Sequence replacements in a minibinder against a xylan-binding domain protein

The target was a protein from Hyphomicrobiales annotated as containing a xylan-binding carbohydrate-binding module, and the sequence used may be one domain of it.

Target sequence: MKTFLSIAATAAFAAIQLSGATADTAGTRVTVQIAGEAYEGQPEFEVRFGGQVIGRGELTAGIDTVSEGRLFFSPDPDKYLETFEFMVSDKDFQRNAALTVHLMNDRFKEEAWGRDRNIFIRSITVNGKKVFSRNLQLETDAKPEKVDYQAGLLPVYRQNQRAVAQPPAGGWPSPDGRTSRLTVQPHIPAAGG

The starting design was a three-helix minibinder of 63 residues: MTKEEEYLEVVIETLDFMIKNGLEEEIPFVIKMAKANPDDPEKLKQGFKDMKASYKERKRRRK

Modelled complex:
Amino acid sequence: MKTFLSIAATAAFAAIQLSGATADTAGTRVTVQIAGEAYEGQPEFEVRFGGQVIGRGELTAGIDTVSEGRLFFSPDPDKYLETFEFMVSDKDFQRNAALTVHLMNDRFKEEAWGRDRNIFIRSITVNGKKVFSRNLQLETDAKPEKVDYQAGLLPVYRQNQRAVAQPPAGGWPSPDGRTSRLTVQPHIPAAGG
Amino acid sequence: MTKEEEYLEVVIETLDFMIKNGLEEEIPFVIKMAKANPDDPEKLKQGFKDMKASYKERKRRRK
Repeated sequence: MKTFLSIAATAAFAAIQLSGATADTAGTRVTVQIAGEAYEGQPEFEVRFGGQVIGRGELTAGIDTVSEGRLFFSPDPDKYLETFEFMVSDKDFQRNAALTVHLMNDRFKEEAWGRDRNIFIRSITVNGKKVFSRNLQLETDAKPEKVDYQAGLLPVYRQNQRAVAQPPAGGWPSPDGRTSRLTVQPHIPAAGG
Repeated sequence: MTKEEEYLEVVIETLDFMIKNGLEEEIPFVIKMAKANPDDPEKLKQGFKDMKASYKERKRRRK
């Protein structure tokens, strides 16, 4: 059980229940599995659904490129994976829109090799439909770019690049197979790191 | 080719790249990474491929 010293967002969900609801609040769960490389601070990212910002995150334990090195040299890169969760209201759900993840605060040491802020996407999940890194696209300046995927991660090195999860054929699944709820759930963007 | 030979080849090719690009001050980092991955030439190759990719991406941004 999580201690209650934690997130104000949890309290907001509890406060918004309406009578008449039979189950969970309506809403789409978007989950991002992501690792980071830090240089003079942690990388930050933004998640968009059909162009609409649904949340931002900051890595808390990205590998420090000065003192620790680069992610792909780690004996266990998976230990640097962090999971971020964003709840999207039914009105903001877009069955046929793509999700994107993009680096917000790129930084590197110009005179050096390997001291850099980067993000690495393992997966993007929408209501249980997971899109793994090999099925993500990379875009640079909104144009597709060919990528060599490594260790099941999609690197995003530049602020003008983004990882793209296209909806499956037939679109993203709806939450729990139920399309509406009587419970009003506010749009709550993820807190930054 | 043995794992030891592959490992050595990866390190030598990486050092050659670094010398040709004026990155000699970063050689202690390469040695540190090689020592951290002593029996896995494929991991070493993947790590240096990533570093080369990010470095080349950085150079392209100067345009």

The site consisted mostly of loops and short helical stretches. It offered the target's aromatic Phe72, Phe73, Trp113 and Tyr157, alongside charged residues such as Arg70, Arg115 and Glu145. All structures and outcomes were computed rather than measured, with each effect drawn from a comparison of predicted complexes. Every step changed the binder and was judged against the parent sequence, meaning the best design up to that point.

Step 1. Glu57Arg was predicted to underperform the parent sequence. On the binder's third helix, Glu57 had rested against the target's Arg158 and near the like-charged Glu145. Reversing the charge might have relieved one repulsion while creating another with Arg158, but the variant had no reliable placement in which to check this. Glu57 stayed.

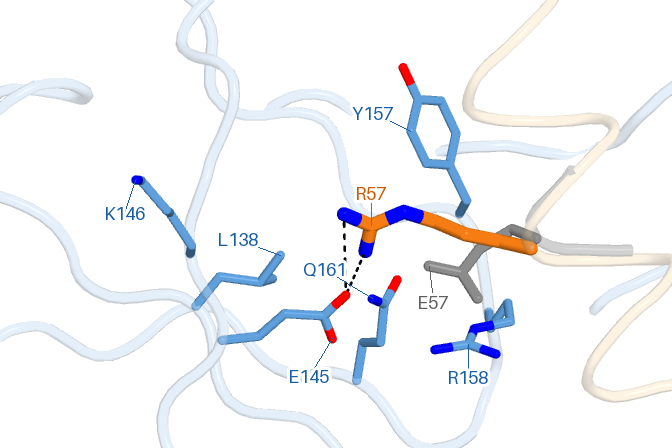
Glu57Arg near the target's Glu145, Tyr157 and Arg158, with the old side chain gray, the new one orange and target residues blue. Here and below, any dashes link polar atoms that lie close in one sampled model; a bond that most other predictions lack is treated as absent in the text.

Step 2. Relative to the parent sequence, Met51Leu was expected to bind far worse. Met51, on the third helix, had lain against the target's Arg70, Phe73 and Trp113, with a backbone hydrogen bond to Trp113. Branched leucine may have fitted this arrangement less well than flexible methionine, although the complex was too uncertain to show why. Methionine was retained.

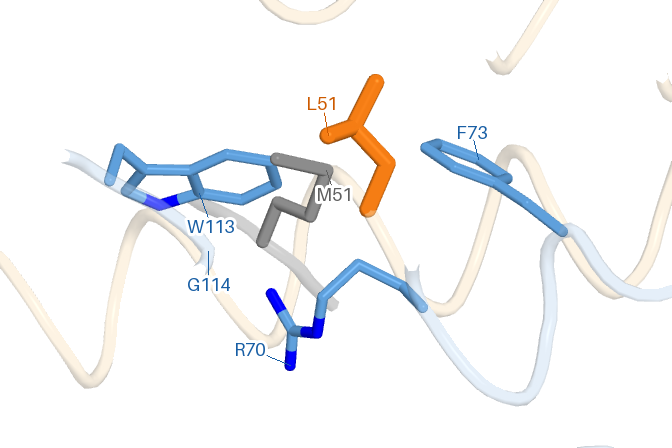
Met51Leu with the target's Arg70, Phe73 and Trp113.

Step 3. The predicted effect of Phe17Gln on binding was unfavorable. Phe17, on the first helix, had packed against the target's Trp113, whereas the polar glutamine found no lasting partner. The binder shifted, gaining contacts with the target's Phe72 and Tyr157, but its Thr14 and Met18 also left Trp113. Losing this nonpolar cover plausibly explained the decline, and Phe17 was kept.

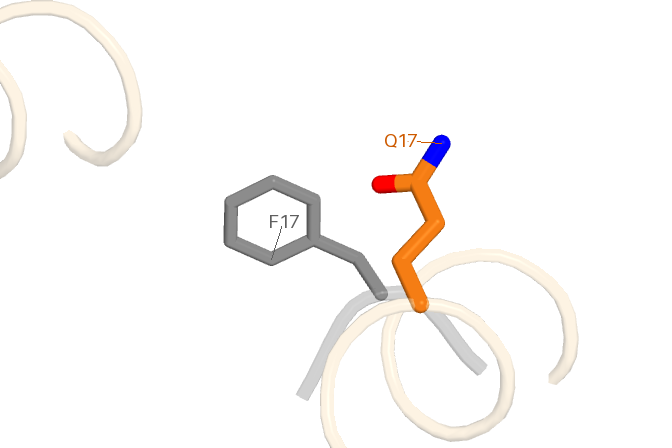
Phe17Gln, with the old binder laid onto the new pose and no target residue near enough to draw.

Step 4. The binder with Asp50Ser was a weaker predicted hit than the parent sequence. Asp50, on the third helix, had formed a salt bridge with the target's Arg70 and a hydrogen bond with Tyr157, despite the nearby negative charge of Glu37. Neutral serine could not supply that salt bridge, a possible reason that the variant lacked a dependable pose. It was dropped.

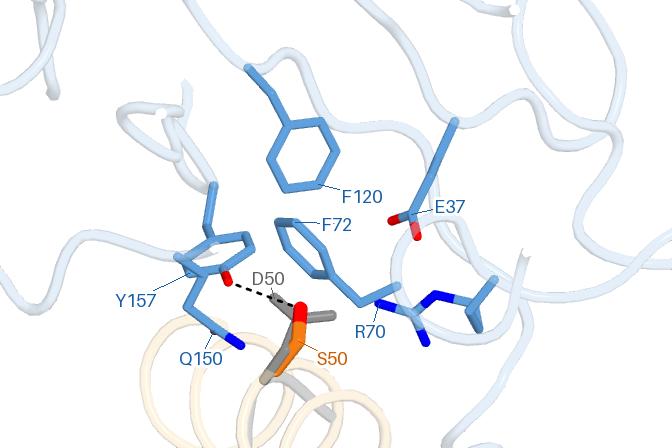
Asp50Ser among the target's Glu37, Arg70, Phe72 and Tyr157.

Step 5. Asp50Ile was evaluated next, and the computed call was unfavorable. Isoleucine offered nonpolar bulk where aspartate had touched the target's Phe72 and Tyr157, yet the binder again could not be placed with confidence. Since both a small polar and a larger hydrophobic replacement had fallen short, the carboxylate itself probably mattered in this pose. Asp50 remained.

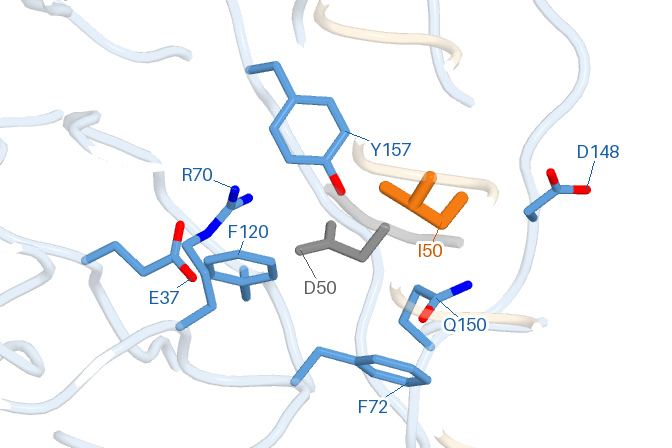
Asp50Ile beside the target's Arg70, Phe72, Asp148 and Tyr157.

Step 6. Following Arg58Tyr, the modelled complex was more stable. Arg58, late in the third helix, had touched the target's Phe108 and hydrogen-bonded to the backbone of Lys109 and Ala112. Tyrosine instead bonded to the backbone of Glu110 and packed against Ala112 and Trp113, so its ring seemed well suited to this loop.

The whole binder also moved. Its Thr14, Phe17 and Met18 left Trp113, while on the second helix Glu25 gained a salt bridge to the target's Arg115 and Phe29 reached Ser67 and Glu68. The benefit may have come from the new pose as much as from the ring. This variant became the parent sequence.

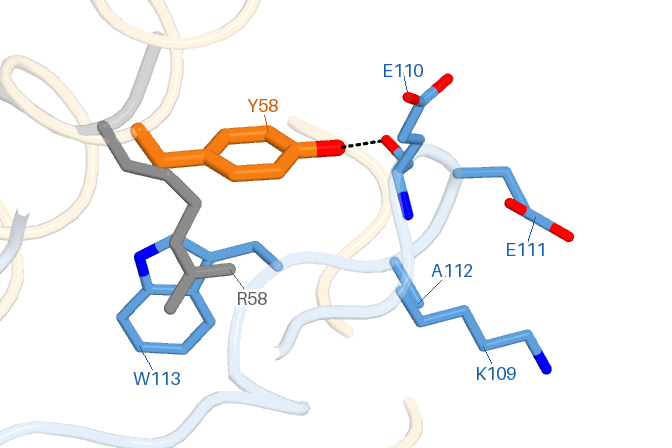
Arg58Tyr by the target's Glu110, Ala112 and Trp113, with the old binder laid onto the new pose.

Step 7. Met51Leu, now made alongside Tyr58, roughly matched the parent sequence in predicted binding. Methionine had touched the target's Phe72, Phe73 and Trp113, and leucine preserved the last two contacts. The same replacement had been very costly in step 2, which suggested that the shifted pose accommodated a branched side chain more easily. With no clear gain, Met51 stayed.

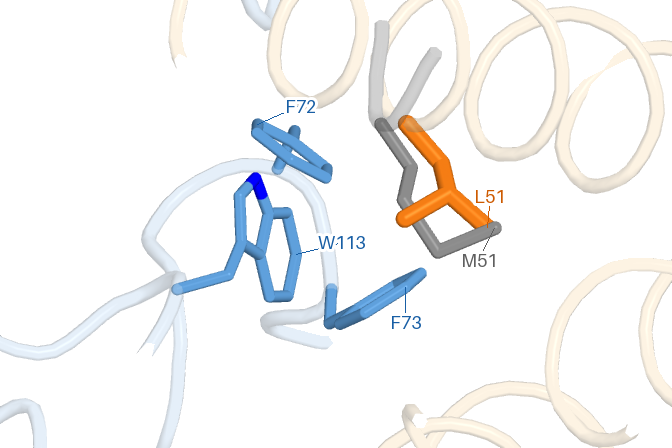
Met51Leu against the target's Phe72, Phe73 and Trp113.

Step 8. Met33Ala + Met51Phe + Ser54Asp was expected to bind worse than the parent sequence. On the second helix, alanine scarcely reached the target's Phe73, where Met33 had packed. Phe51 kept all three of methionine's aromatic partners. Asp54 turned serine's hydrogen bond with the target's Arg70 into a salt bridge and added a bond to Tyr157, while the binder's Tyr58 and Arg61 lost contacts. Thinner packing on Phe73 may have outweighed the polar gains, but no single replacement could be blamed. None was kept.

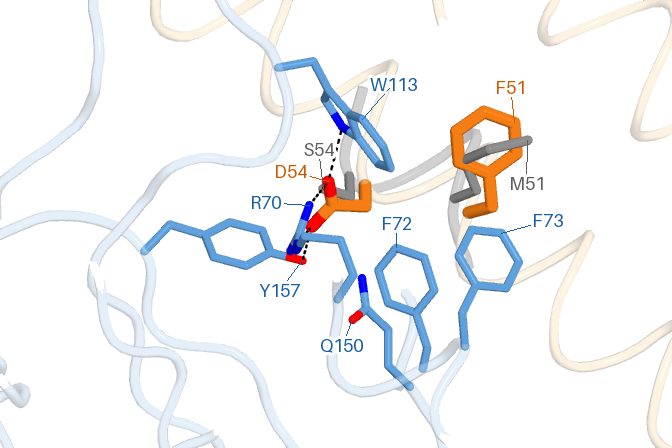
Ser54Asp and Met51Phe with the target's Arg70, Phe72, Phe73, Trp113 and Tyr157.

Step 9. The computed effect of Glu24Leu on binding was essentially nil. Neither side chain at this second-helix position made sustained contact with the target, so the added hydrophobic surface apparently had nothing to bury against. The parent sequence was unchanged.

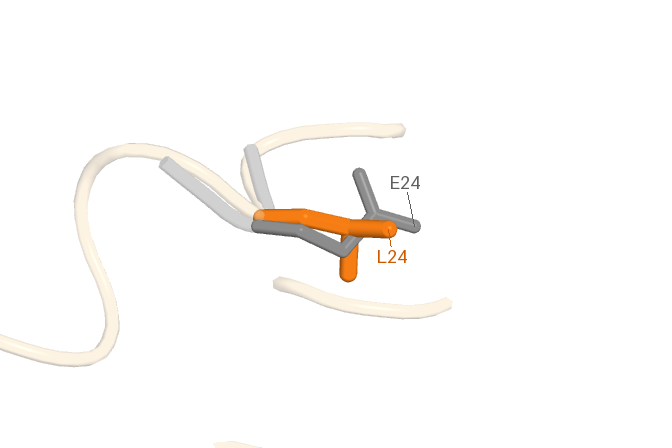
Glu24Leu, with no target residue close enough to be drawn.

Step 10. The binder with Lys43Arg was a stronger predicted hit than the parent sequence. Early in the third helix, lysine had hydrogen-bonded to the backbone of the target's Pro75. Arginine bonded to the backbone of both Phe72 and Ser74, probably because its broad guanidinium group could serve several carbonyls at once. Although the binder's Arg61 lost a salt bridge to the target's Asp106, Arg43 was carried forward.

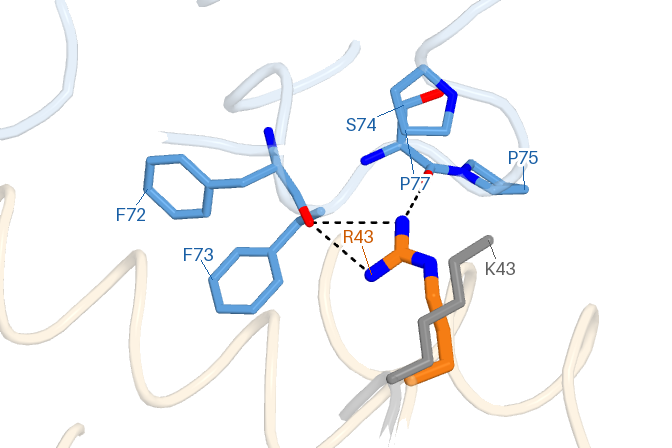
Lys43Arg beside the target's Phe72, Ser74 and Pro75.

Step 11. For Glu26Pro, the call on predicted binding was unfavorable. Glu26, on the second helix, had packed against the target's Trp113 and formed a salt bridge with Arg115. Proline kept only the packing, and the binder's Lys32 came away from the target's Pro75. Besides lacking a charge, proline cannot donate a backbone hydrogen bond and may have strained the helix. It was not adopted.

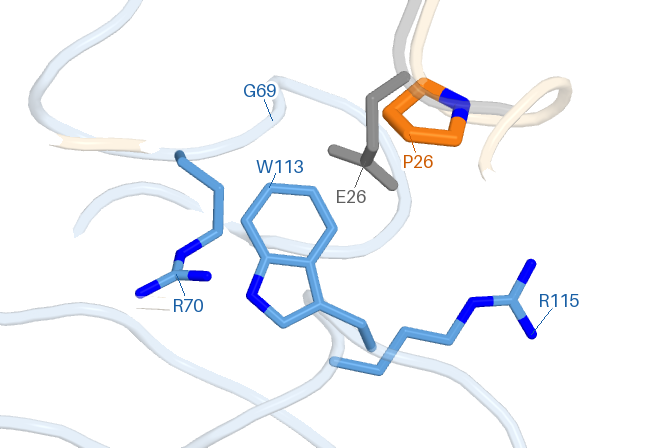
Glu26Pro near the target's Trp113 and Arg115.

Step 12. After Val30Phe, the complex was predicted to be more stable. Both side chains at this second-helix position packed against the target's Phe73, but the larger aromatic ring presumably covered it more fully. The gain came despite losses elsewhere, including the hydrogen bond from the binder's Tyr58 to the target's Glu110. Phe30 joined the parent sequence.

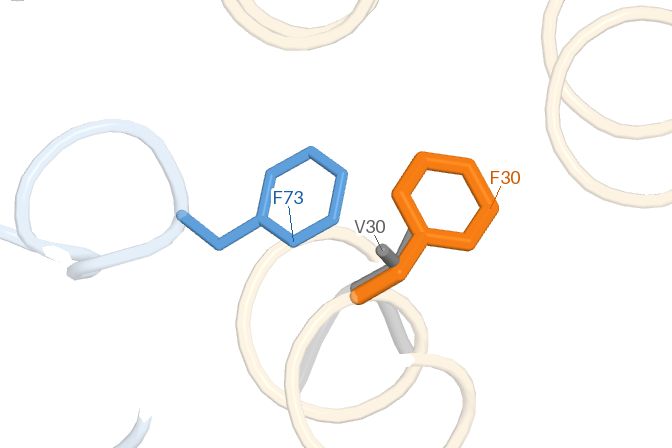
Val30Phe against the target's Phe73.

Step 13. Met33Phe + Met51Leu + Tyr55His outperformed the parent sequence in the prediction. Phe33 kept methionine's contact with the target's Phe73, though not with Ser74. Leu51 retained Phe72, Phe73 and Trp113, and His55, on the third helix, lay against Trp113 as tyrosine had. The binder's Ser54 exchanged its Trp113 contacts for packing on Phe72, and Arg43 lost its bond to Phe72. A closer fit around the aromatic residues was plausible, but the credit belonged to the set, since leucine alone had been neutral in step 7. All three were carried forward.

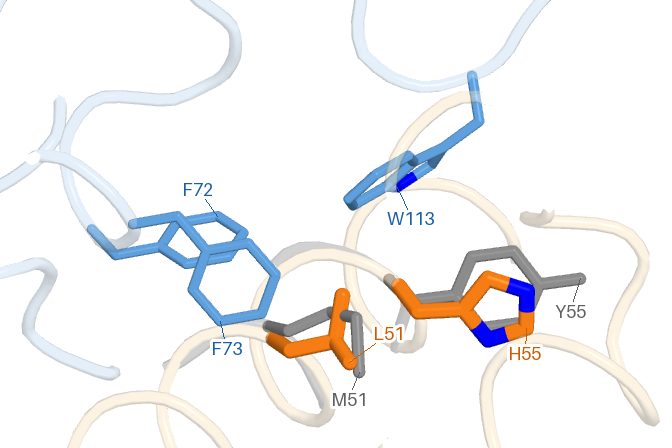
Met51Leu and Tyr55His with the target's Phe72, Phe73 and Trp113.

Step 14. Compared with the parent sequence, Leu23Ala + Gly47Ser + Leu51Met was expected to bind worse. Ala23, on the second helix, still touched the target's Trp113, but with a smaller side chain. On the third helix, Gly47 had only grazed Phe72 and Phe73, whereas serine bonded to the Phe72 backbone and packed against Phe73. Met51 kept leucine's partners. Elsewhere, the binder's Asp50 lost hydrogen bonds to the target's Gln150 and Ala151, and Glu26 lost its Trp113 contact. Crowding at position 47 or reduced cover of Trp113 could have been responsible, and the set was discarded.

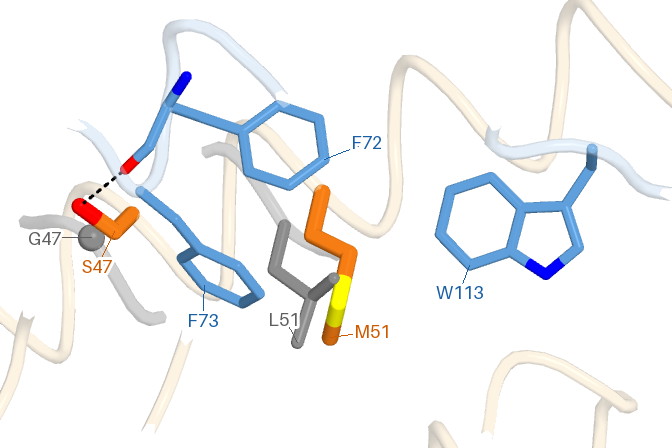
Leu51Met and Gly47Ser beside the target's Phe72, Phe73 and Trp113.

Step 15. The predicted effect of Phe33Glu on binding was strongly unfavorable. Glutamate still lay against the target's Phe73, and the binder even gained contacts through Met18 and Ser54. The likely cost was chemical, since a carboxylate pressed against a nonpolar ring gives up water without finding a charged partner. Phe33 was retained.

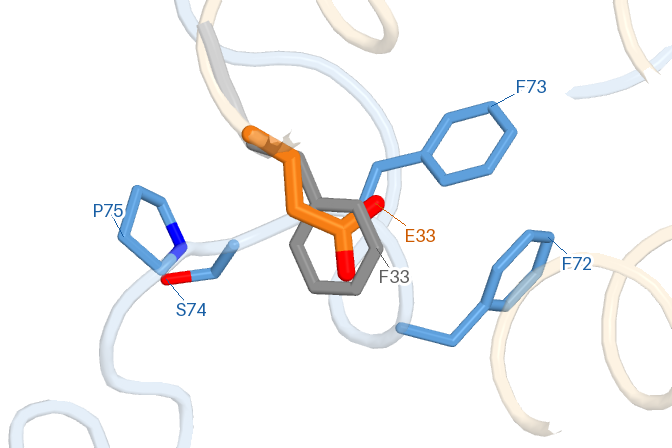
Phe33Glu next to the target's Phe73, Ser74 and Pro75.

Step 16. The binder with Glu26Ala was predicted to be a comparable hit to the parent sequence. Alanine kept the contact with the target's Trp113 and gave up the salt bridge to Arg115, while the binder's Met18, Ser54 and Tyr58 picked up contacts. The salt bridge therefore seemed dispensable, and the penalty in step 11 more likely reflected proline's effect on the helix. Glu26 stayed.

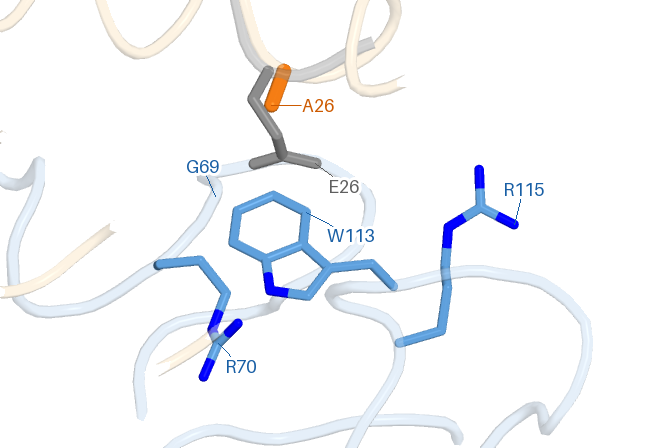
Glu26Ala with the target's Trp113 and Arg115.

The best design overall came from step 13 and carried Val30Phe + Met33Phe + Lys43Arg + Met51Leu + Tyr55His + Arg58Tyr. It was predicted to bind far better than the starting design, with a confidently modelled interface.

Final sequence: MTKEEEYLEVVIETLDFMIKNGLEEEIPFFIKFAKANPDDPERLKQGFKDLKASHKEYKRRRK

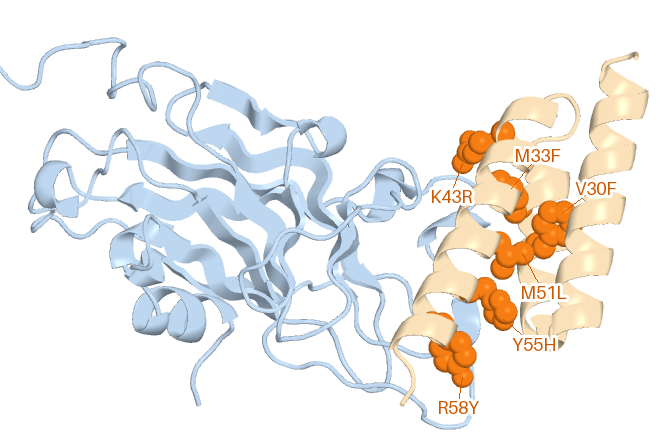
The whole final complex, with the target pale blue, the binder pale orange and side chains that differ from the start as orange spheres.

The predictions favored a binder whose second and third helices covered the target's Phe72, Phe73 and Trp113. Phe73 was best served by large nonpolar side chains, namely the binder's Phe30 and Phe33. Leucine at position 51 spanned all three rings, as methionine also could, while Leu23, His55 and the aromatic Tyr58 lay against Trp113. Around this core, the predictions preferred arginine at position 43 for bonding to the target's backbone, and aspartate at 50, although that was tested only in the starting pose. Ser54 supplied a hydrogen bond to the target's Arg70.

The clearest things to avoid were a negative charge at binder position 33 and proline at 26, along with arginine at 57 and glutamine at 17 in the starting pose. Added hydrophobicity at 24 and the salt bridge from 26 made little predicted difference. Leucine at 51 suited the site only after Tyr58 had shifted the pose, so each preference was best read together with the arrangement in which it arose.